Stepwise edits to a minibinder against a DUF2147 protein

The target was a DUF2147 domain-containing protein from Flavobacteriales.

Target sequence: MKKIIFAFVAMLFATLSYAQIEGKWKTIDDETGKPKSIVEIFKKNDGKYYGKITQLLIKPENANCVKCKDDRKNKPLIGLEIIRGLSKDGKEFVNGTITNPKDGKSYKTEVVREGNELKVKAIVMGIAVKTQTWHKVN

Starting minibinder sequence: DSELEELEEELEQFIDFLIDLIEEEIARARRKKGKSPFSPKRIKKIINLAYKLIERFLARLERVQKKQQ

Predicted starting complex, target first:
Amino acid sequence: MKKIIFAFVAMLFATLSYAQIEGKWKTIDDETGKPKSIVEIFKKNDGKYYGKITQLLIKPENANCVKCKDDRKNKPLIGLEIIRGLSKDGKEFVNGTITNPKDGKSYKTEVVREGNELKVKAIVMGIAVKTQTWHKVN
Amino acid sequence: DSELEELEEELEQFIDFLIDLIEEEIARARRKKGKSPFSPKRIKKIINLAYKLIERFLARLERVQKKQQ
């Protein structure tokens, strides 16, 4: 039996797993270029992907999302779901929403993993108007 | 009717996003202490994005109006 075939198959599964977005990601503050928070992406029982702030790396203006407009209004930033409802579509994760807790505004989002980077796009009328790069946390 | 409400929400989001971009550029210009506080390149990108969004909005509006005839 050739162990080379098993190693190739294992390598194939590893590359498929590498496209997975679950885990902890370091976000960057657009204004300063500095790390802002740690966001954990996870899958819920609905088969969709969500992202919650697990740690703040800079002091926020408010500890709670005072400008959020839905069930997240006045909830603490720690534990706040800023990404909701992403559906996996091949290597892309689409049709979710991203919310900026600073102003409470939500946008449709598309997310793609590229190695140890996560490209998080804000979509308006089908156009990626903004792309953030988040970095995998080890 | 619900399609029109959705389009209205997208228009509001479009306007809010463009206003935020312009305000950010003004804030950057105020922080710079030089002869060229505004970046023509970034302003041109904002203008081009606005044209793209307007085109998409008008196409969406036309489709919604045809469905309601």
């Amino acid at each position: 039996m050739k162990k080379i075939i098993f190693a190739f198959v294992a390598m194939l599964f590893a590359t498929l797993s590498y496209a997975q977005i679950e885990g902890k990601w370091k976000t960057i503050d657009d204004e300063t270029g500095k790390p802002k928070s740690i966001v954990e992406i996870f899958k819920k029982n609905d088969g969709k992907y969500y992202g919650k702030i697990t740690q703040l790396l800079i002091k926020p203006e408010n500890a709670n999302c005072v400008k959020c407009k839905d069930d997240r209004k006045n909830k603490p930033l720690i534990g706040l779901e800023i990404i909701r409802g992403l559906s996996k579509d091949g290597k892309e994760f689409v049709n979710g929403t991203i919310t900026n807790p600073k102003d409470g505004k939500s946008y449709k989002t598309e997310v793609v993993r590229e190695g140890n980077e996560l490209k998080v796009k804000a979509i308006v009328m089908g156009i990626a108007v903004k792309t953030q790069t988040w970095h995998k946390v080890n | 009717d619900s399609e029109l409400e959705e389009l209205e929400e997208e228009l509001e989001q479009f306007i809010d996003f463009l206003i935020d971009l312009i305000e950010e550029e003004i804030a950057r210009a105020r922080r710079k202490k030089g002869k060229s506080p505004f970046s023509p390149k970034r302003i041109k990108k904002i203008i081009n994005l606005a044209y793209k969004l307007i085109e998409r909005f008008l196409a969406r509006l036309e489709r919604v109006q045809k469905k309601q005839q």

All structures and binding changes described here were predicted by a computational model, and none was measured.

Step 1 applied F14W+E24Y to the starting design, and the pair was expected to hurt binding. Both edits lay in the binder's first helix, where one enlarged an aromatic ring and the other replaced an acidic side chain with a ring. The binder could not be placed reliably on the target before or after the change, so there were no contacts to explain the result. The starting design remained the baseline.

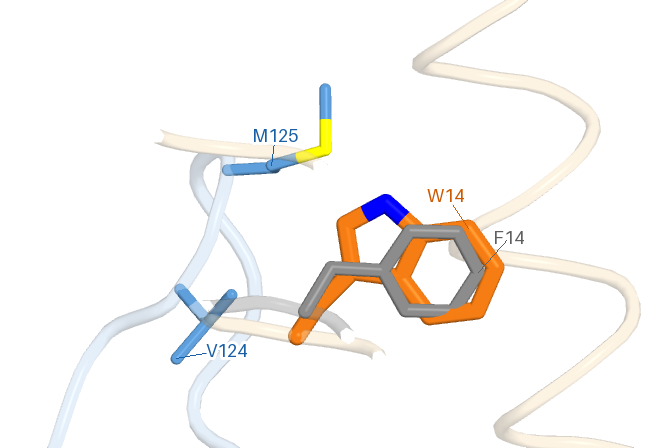
F14W is shown with target Val124 and Met125, with the old side chain in gray, the new one in orange and the target's residues in blue. Throughout, dashed lines are the polar contacts of just the one model drawn; the text follows the consensus of the predictions, so the two can differ.

Step 2, F17M, was expected to enhance affinity. Where the starting design had lacked a dependable binding position, Met17 in the first helix now lay against target Tyr107, Val129 and Lys130. These strand residues offered an aromatic ring, a branched hydrocarbon and the nonpolar stem of a lysine. A slimmer aliphatic side chain may have fitted among them more easily than the rigid phenylalanine ring. F17M was carried forward.

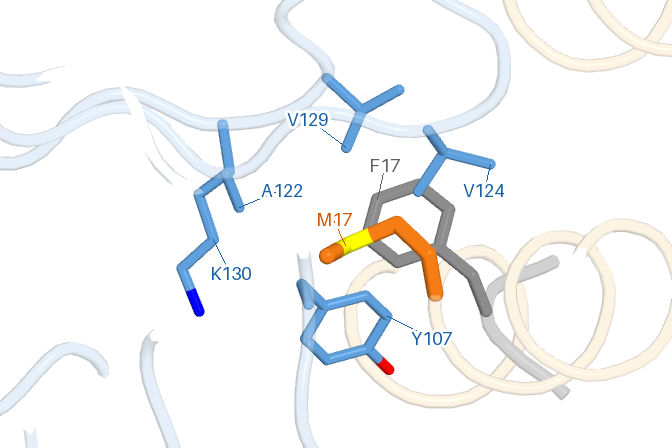
F17M is shown with target Tyr107, Ala122, Val124, Val129 and Lys130.

In step 3, A59S+R60K changed two neighbours in the second helix, and together they were expected to help. Binder position 59 had no lasting contact with the target as either alanine or serine. Arg60 had none either, but Lys60 rested against target Met125, a loop residue whose nonpolar side chain could suit the methylene groups of lysine. That contact was a plausible source of the gain, although neither edit was tested alone. Both entered the baseline.

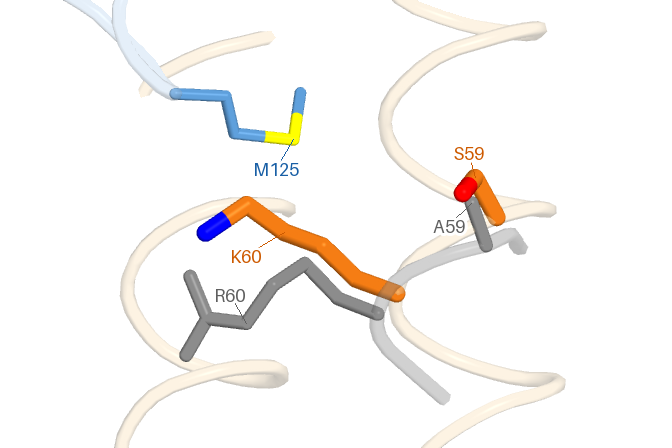
A59S+R60K is shown with target Met125.

Step 4 introduced L21K in the first helix, which was expected to reduce affinity. Leu21 had only grazed target Val129 and Lys130, whereas Lys21 formed a hydrogen bond to the backbone of Val129. Elsewhere, however, binder Asp20 lost its salt bridge to target Lys130, and binder Ala27 lost its contact with target Glu31. A new positive charge beside the salt bridge may have disturbed it, costing more than the hydrogen bond returned. Leu21 was retained.

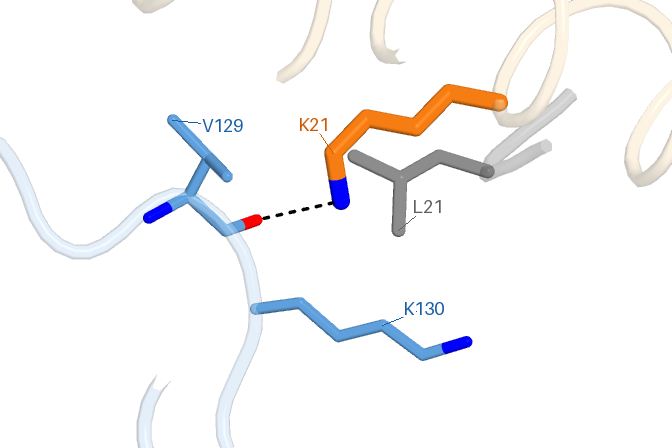
L21K is shown with target Val129 and Lys130.

E10D, in step 5, was expected to help binding. The edit shortened an acidic side chain in the first helix by one methylene group while keeping its charge. Glutamate and aspartate both sat against target Met125, so the contacts did not reveal why the shorter one was preferred. Asp10 became part of the baseline.

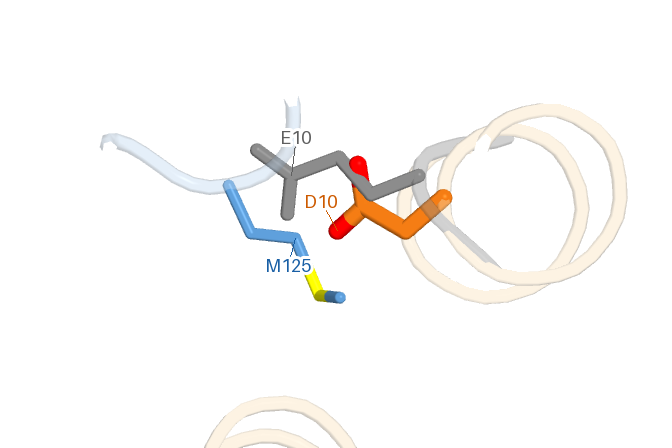
E10D is shown with target Met125.

Step 6 combined L21F+L53W and was expected to reduce affinity sharply. Leu53, in the second helix, had nestled against target Val124, Met125, Ile127 and Val129. Trp53 kept the first three and added a hydrogen bond to the backbone of Val124, but no longer reached Val129. In the first helix, Phe21 gave up the faint contacts of Leu21, and Phe14 shifted from target Met125 to Val129. That shift suggested that the added bulk had changed how the helices sat on this hydrophobic patch, though the loss could not be assigned to either edit alone. Neither was kept.

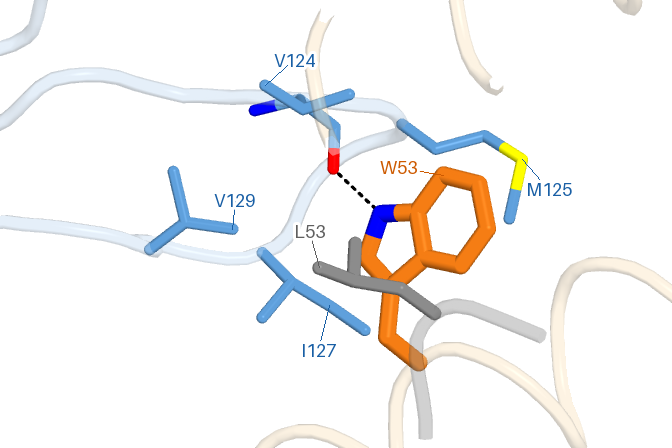
L53W is shown with target Val124, Met125, Ile127 and Val129.

Step 7 tested R56K, which was expected to leave affinity about unchanged. From the second helix, Arg56 had lain along target Met125 and Ile127 and made a hydrogen bond to the backbone of Met125. Lysine preserved the charge and both packing contacts but lost the bond, suggesting that this bond contributed little. The baseline kept Arg56.

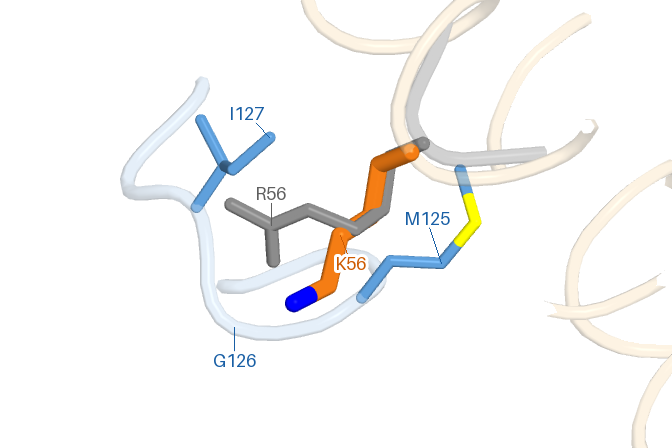
R56K is shown with target Met125, Gly126 and Ile127.

In step 8, L49F was expected to hurt binding badly. Leu49 in the second helix had been in contact with target Val129, and with phenylalanine in its place the binder no longer had a well-defined position on the target. Since both side chains were hydrophobic, shape seemed the likelier cause: a broad, flat ring may not have fitted where the branched leucine did. The edit was dropped.

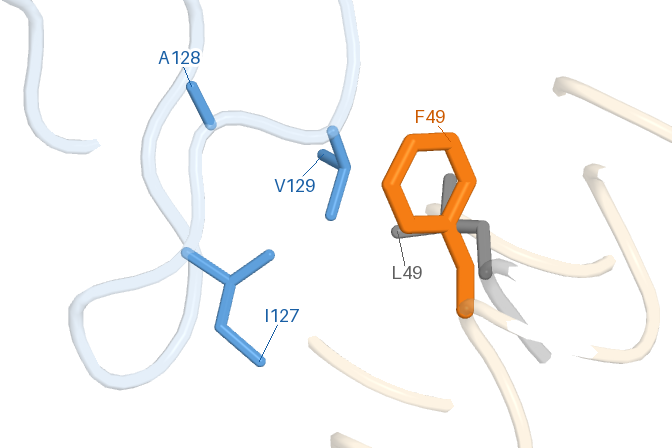
L49F is shown with target Ile127, Ala128 and Val129.

Step 9, R31H, was expected to make little difference. Near the end of the first helix, Arg31 had formed a hydrogen bond to the backbone of target Glu31 and leaned on target Thr32. The shorter histidine only brushed those two loop residues. Loosening these contacts carried no clear penalty, which suggested that this edge of the interface bore little of the load. Arg31 stayed.

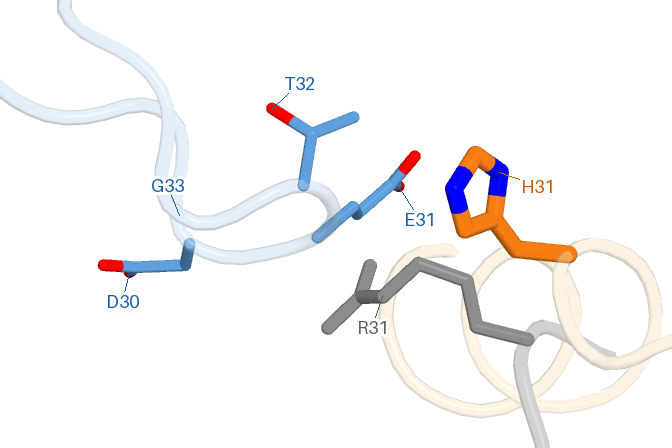
The binder edit R31H is shown with target Asp30, Glu31, Thr32 and Gly33.

With F57N in step 10, a large reduction in affinity was expected. Phe57 in the second helix had pressed against target Met125, the kind of pairing between an aromatic ring and a methionine that is often favorable. With the small, polar asparagine there, the model found no reliable arrangement of the complex. Removing the ring probably took away nonpolar cover for Met125 and may also have weakened packing within the binder. The baseline retained Phe57.

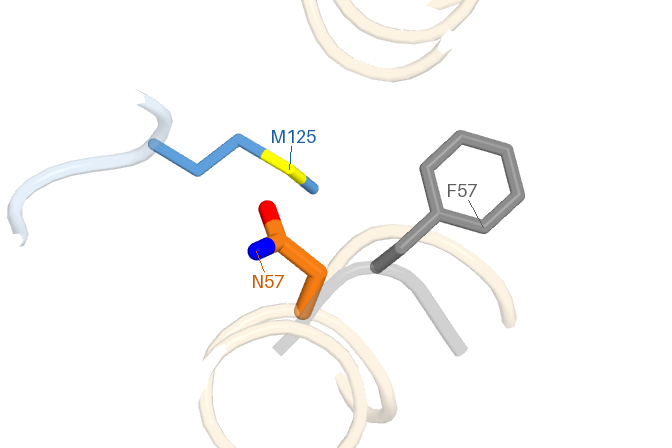
F57N is shown with target Met125.

Step 11 made the edit F14M in the first helix, and it was expected to enhance affinity. Both Phe14 and Met14 packed against target Met125, so no new partner accounted for the gain. The flexible methionine may simply have adapted better to the available space. That reading agreed with the poorer result for tryptophan in step 1, although that step had included another edit and yielded no dependable complex. F14M joined the baseline.

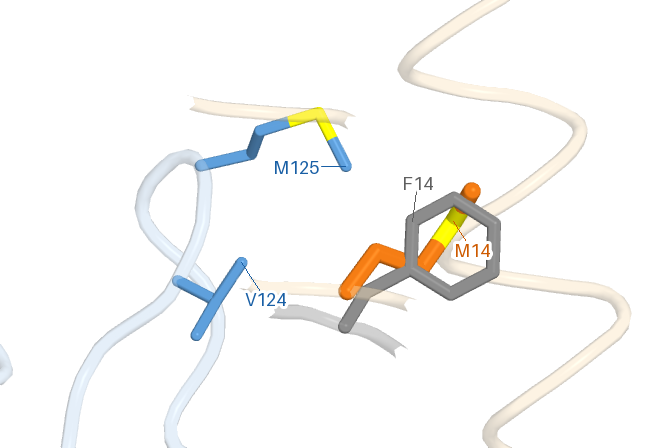
F14M is shown with target Val124 and Met125.

Step 12 repeated R56K, now with Met14 in the binder, and again the edit was expected neither to help nor to hurt appreciably. As before, lysine stayed against target Met125 and Ile127 while giving up arginine's hydrogen bond to the Met125 backbone. The bond thus appeared dispensable in both backgrounds. Arg56 was left in place.

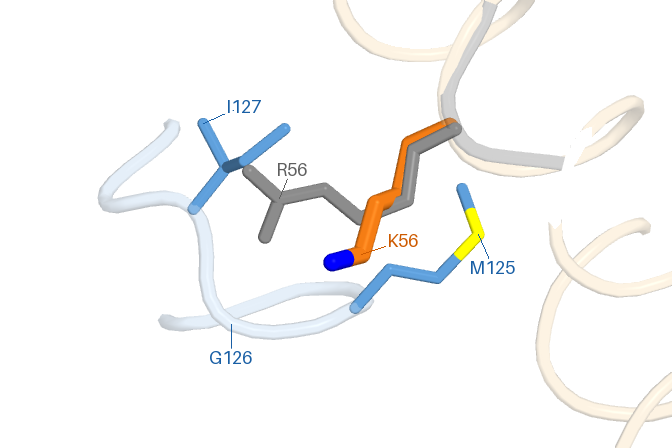
R56K is shown with target Met125, Gly126 and Ile127.

In step 13, M17V was expected to have about no effect on affinity. Met17 had reached target Tyr107, Val129 and Lys130, while the shorter valine met only Val129. Taken with step 2, this suggested that a modest aliphatic side chain was enough at this position, and that the earlier gain may have owed more to removing phenylalanine than to methionine's reach. The baseline kept Met17.

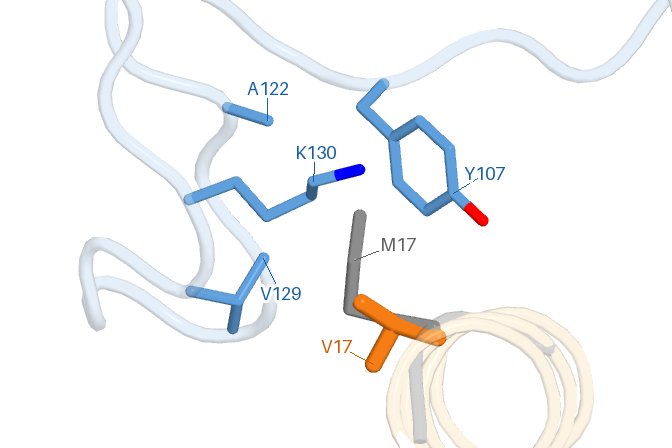
M17V is shown with target Tyr107, Ala122, Val129 and Lys130.

Step 14 paired M17V+L53G, a combination expected to hurt. Val17 touched target Tyr107 and Val129 but not Lys130. Gly53, having no side chain, reduced leucine's broad coverage of the hydrophobic patch to glancing contacts with target Met125 and Ile127. Binder Met14 picked up target Val124 and Val129, but binder Phe57 parted from Met125, and the salt bridge from binder Asp20 to target Lys130 disappeared. Because M17V alone had been neutral, L53G was the likelier cause. Both edits were discarded.

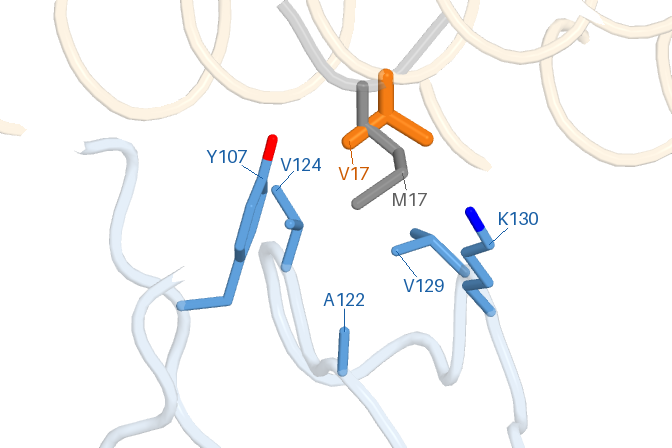
M17V is shown with target Tyr107, Ala122, Val124, Val129 and Lys130.

Step 15, K33E+K52Q, was expected to leave binding much as it was. Binder position 33 lay in a loop and made no persistent target contact with either charge. In the second helix, Gln52 lay against target Ile127 just as Lys52 had, so that contact probably relied on the side chain's methylene groups more than on its charge. The baseline did not change.

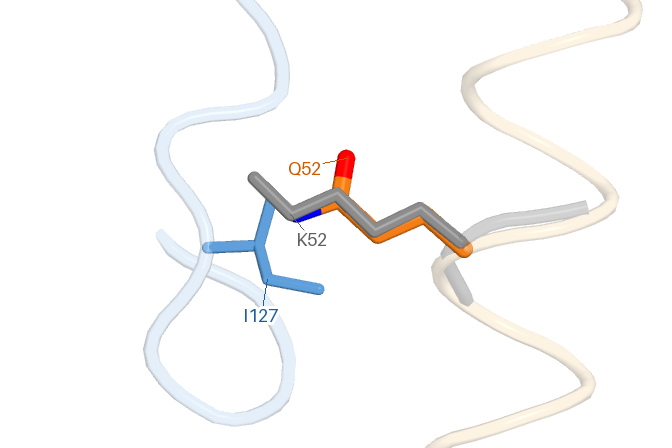
K52Q is shown with target Ile127.

Step 16 tested L53G alone, and it was expected to reduce affinity. In place of leucine's packing against target Val124, Met125, Ile127 and Val129, glycine only skimmed Met125 and Ile127. Binder Met14 again gained contacts with target Val124 and Val129, and binder Asp20 again lost its salt bridge to target Lys130. The glycine was therefore sufficient for a predicted loss, probably because it left a gap in the interface and perhaps because it loosened the helix. Leu53 was retained.

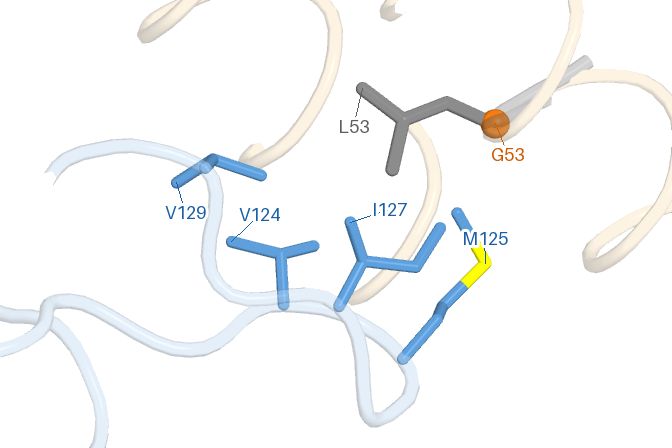
L53G is shown with target Val124, Met125, Ile127 and Val129.

The best design was the baseline reached in step 11, carrying E10D+F14M+F17M+A59S+R60K. Together these edits were expected to enhance affinity greatly over the start, and the interface was predicted with confidence.

Final minibinder sequence: DSELEELEEDLEQMIDMLIDLIEEEIARARRKKGKSPFSPKRIKKIINLAYKLIERFLSKLERVQKKQQ

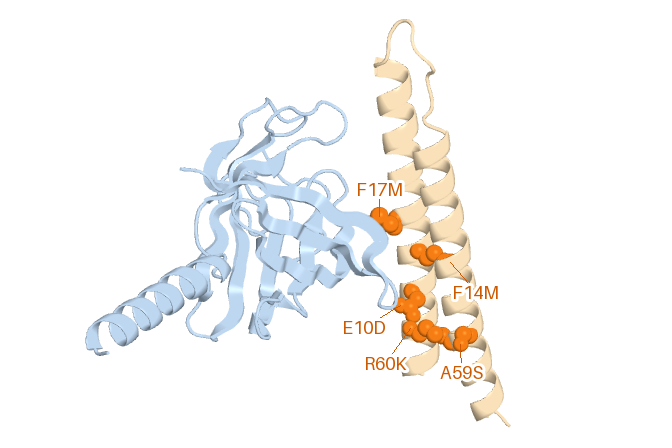
The whole final complex is shown with the target in pale blue, the binder in pale orange and the side chains that differ from the start as orange spheres.

Overall, the predictions favored two helices fitted closely over the hydrophobic patch formed by target Val124, Met125, Ile127 and Val129. On the binder's second helix, they favored leucines at positions 49 and 53 and a large nonpolar side chain, phenylalanine, at 57. On the first helix, they preferred methionine to phenylalanine at 14 and 17, with valine doing about as well at 17. Target Met125 was a focal point, surrounded by binder Asp10, Met14, Leu53, Arg56, Phe57 and Lys60. Aspartate was preferred to glutamate at 10, while Lys60 was supported only in combination with Ser59.

Polar contacts bordered this patch in the final model. Binder Gln13 hydrogen-bonded to the backbone of target Ser106, binder Asp16 formed a salt bridge with target Lys105, and binder Asp20 and Glu24 both paired with target Lys130, although Asp20 also lay near the like charge of target Asp103. None of these binder residues was edited alone, so their individual worth remained uncertain. Binder positions 31, 33, 52 and 56 tolerated the substitutions tried. The predictions disfavored phenylalanine at 49, asparagine at 57, glycine at 53, lysine at 21, and the aromatic pairs L21F+L53W and F14W+E24Y. Well-fitted nonpolar packing, with acidic partners for the target's lysines, appeared to matter more to predicted binding than an added hydrogen bond to the target's backbone.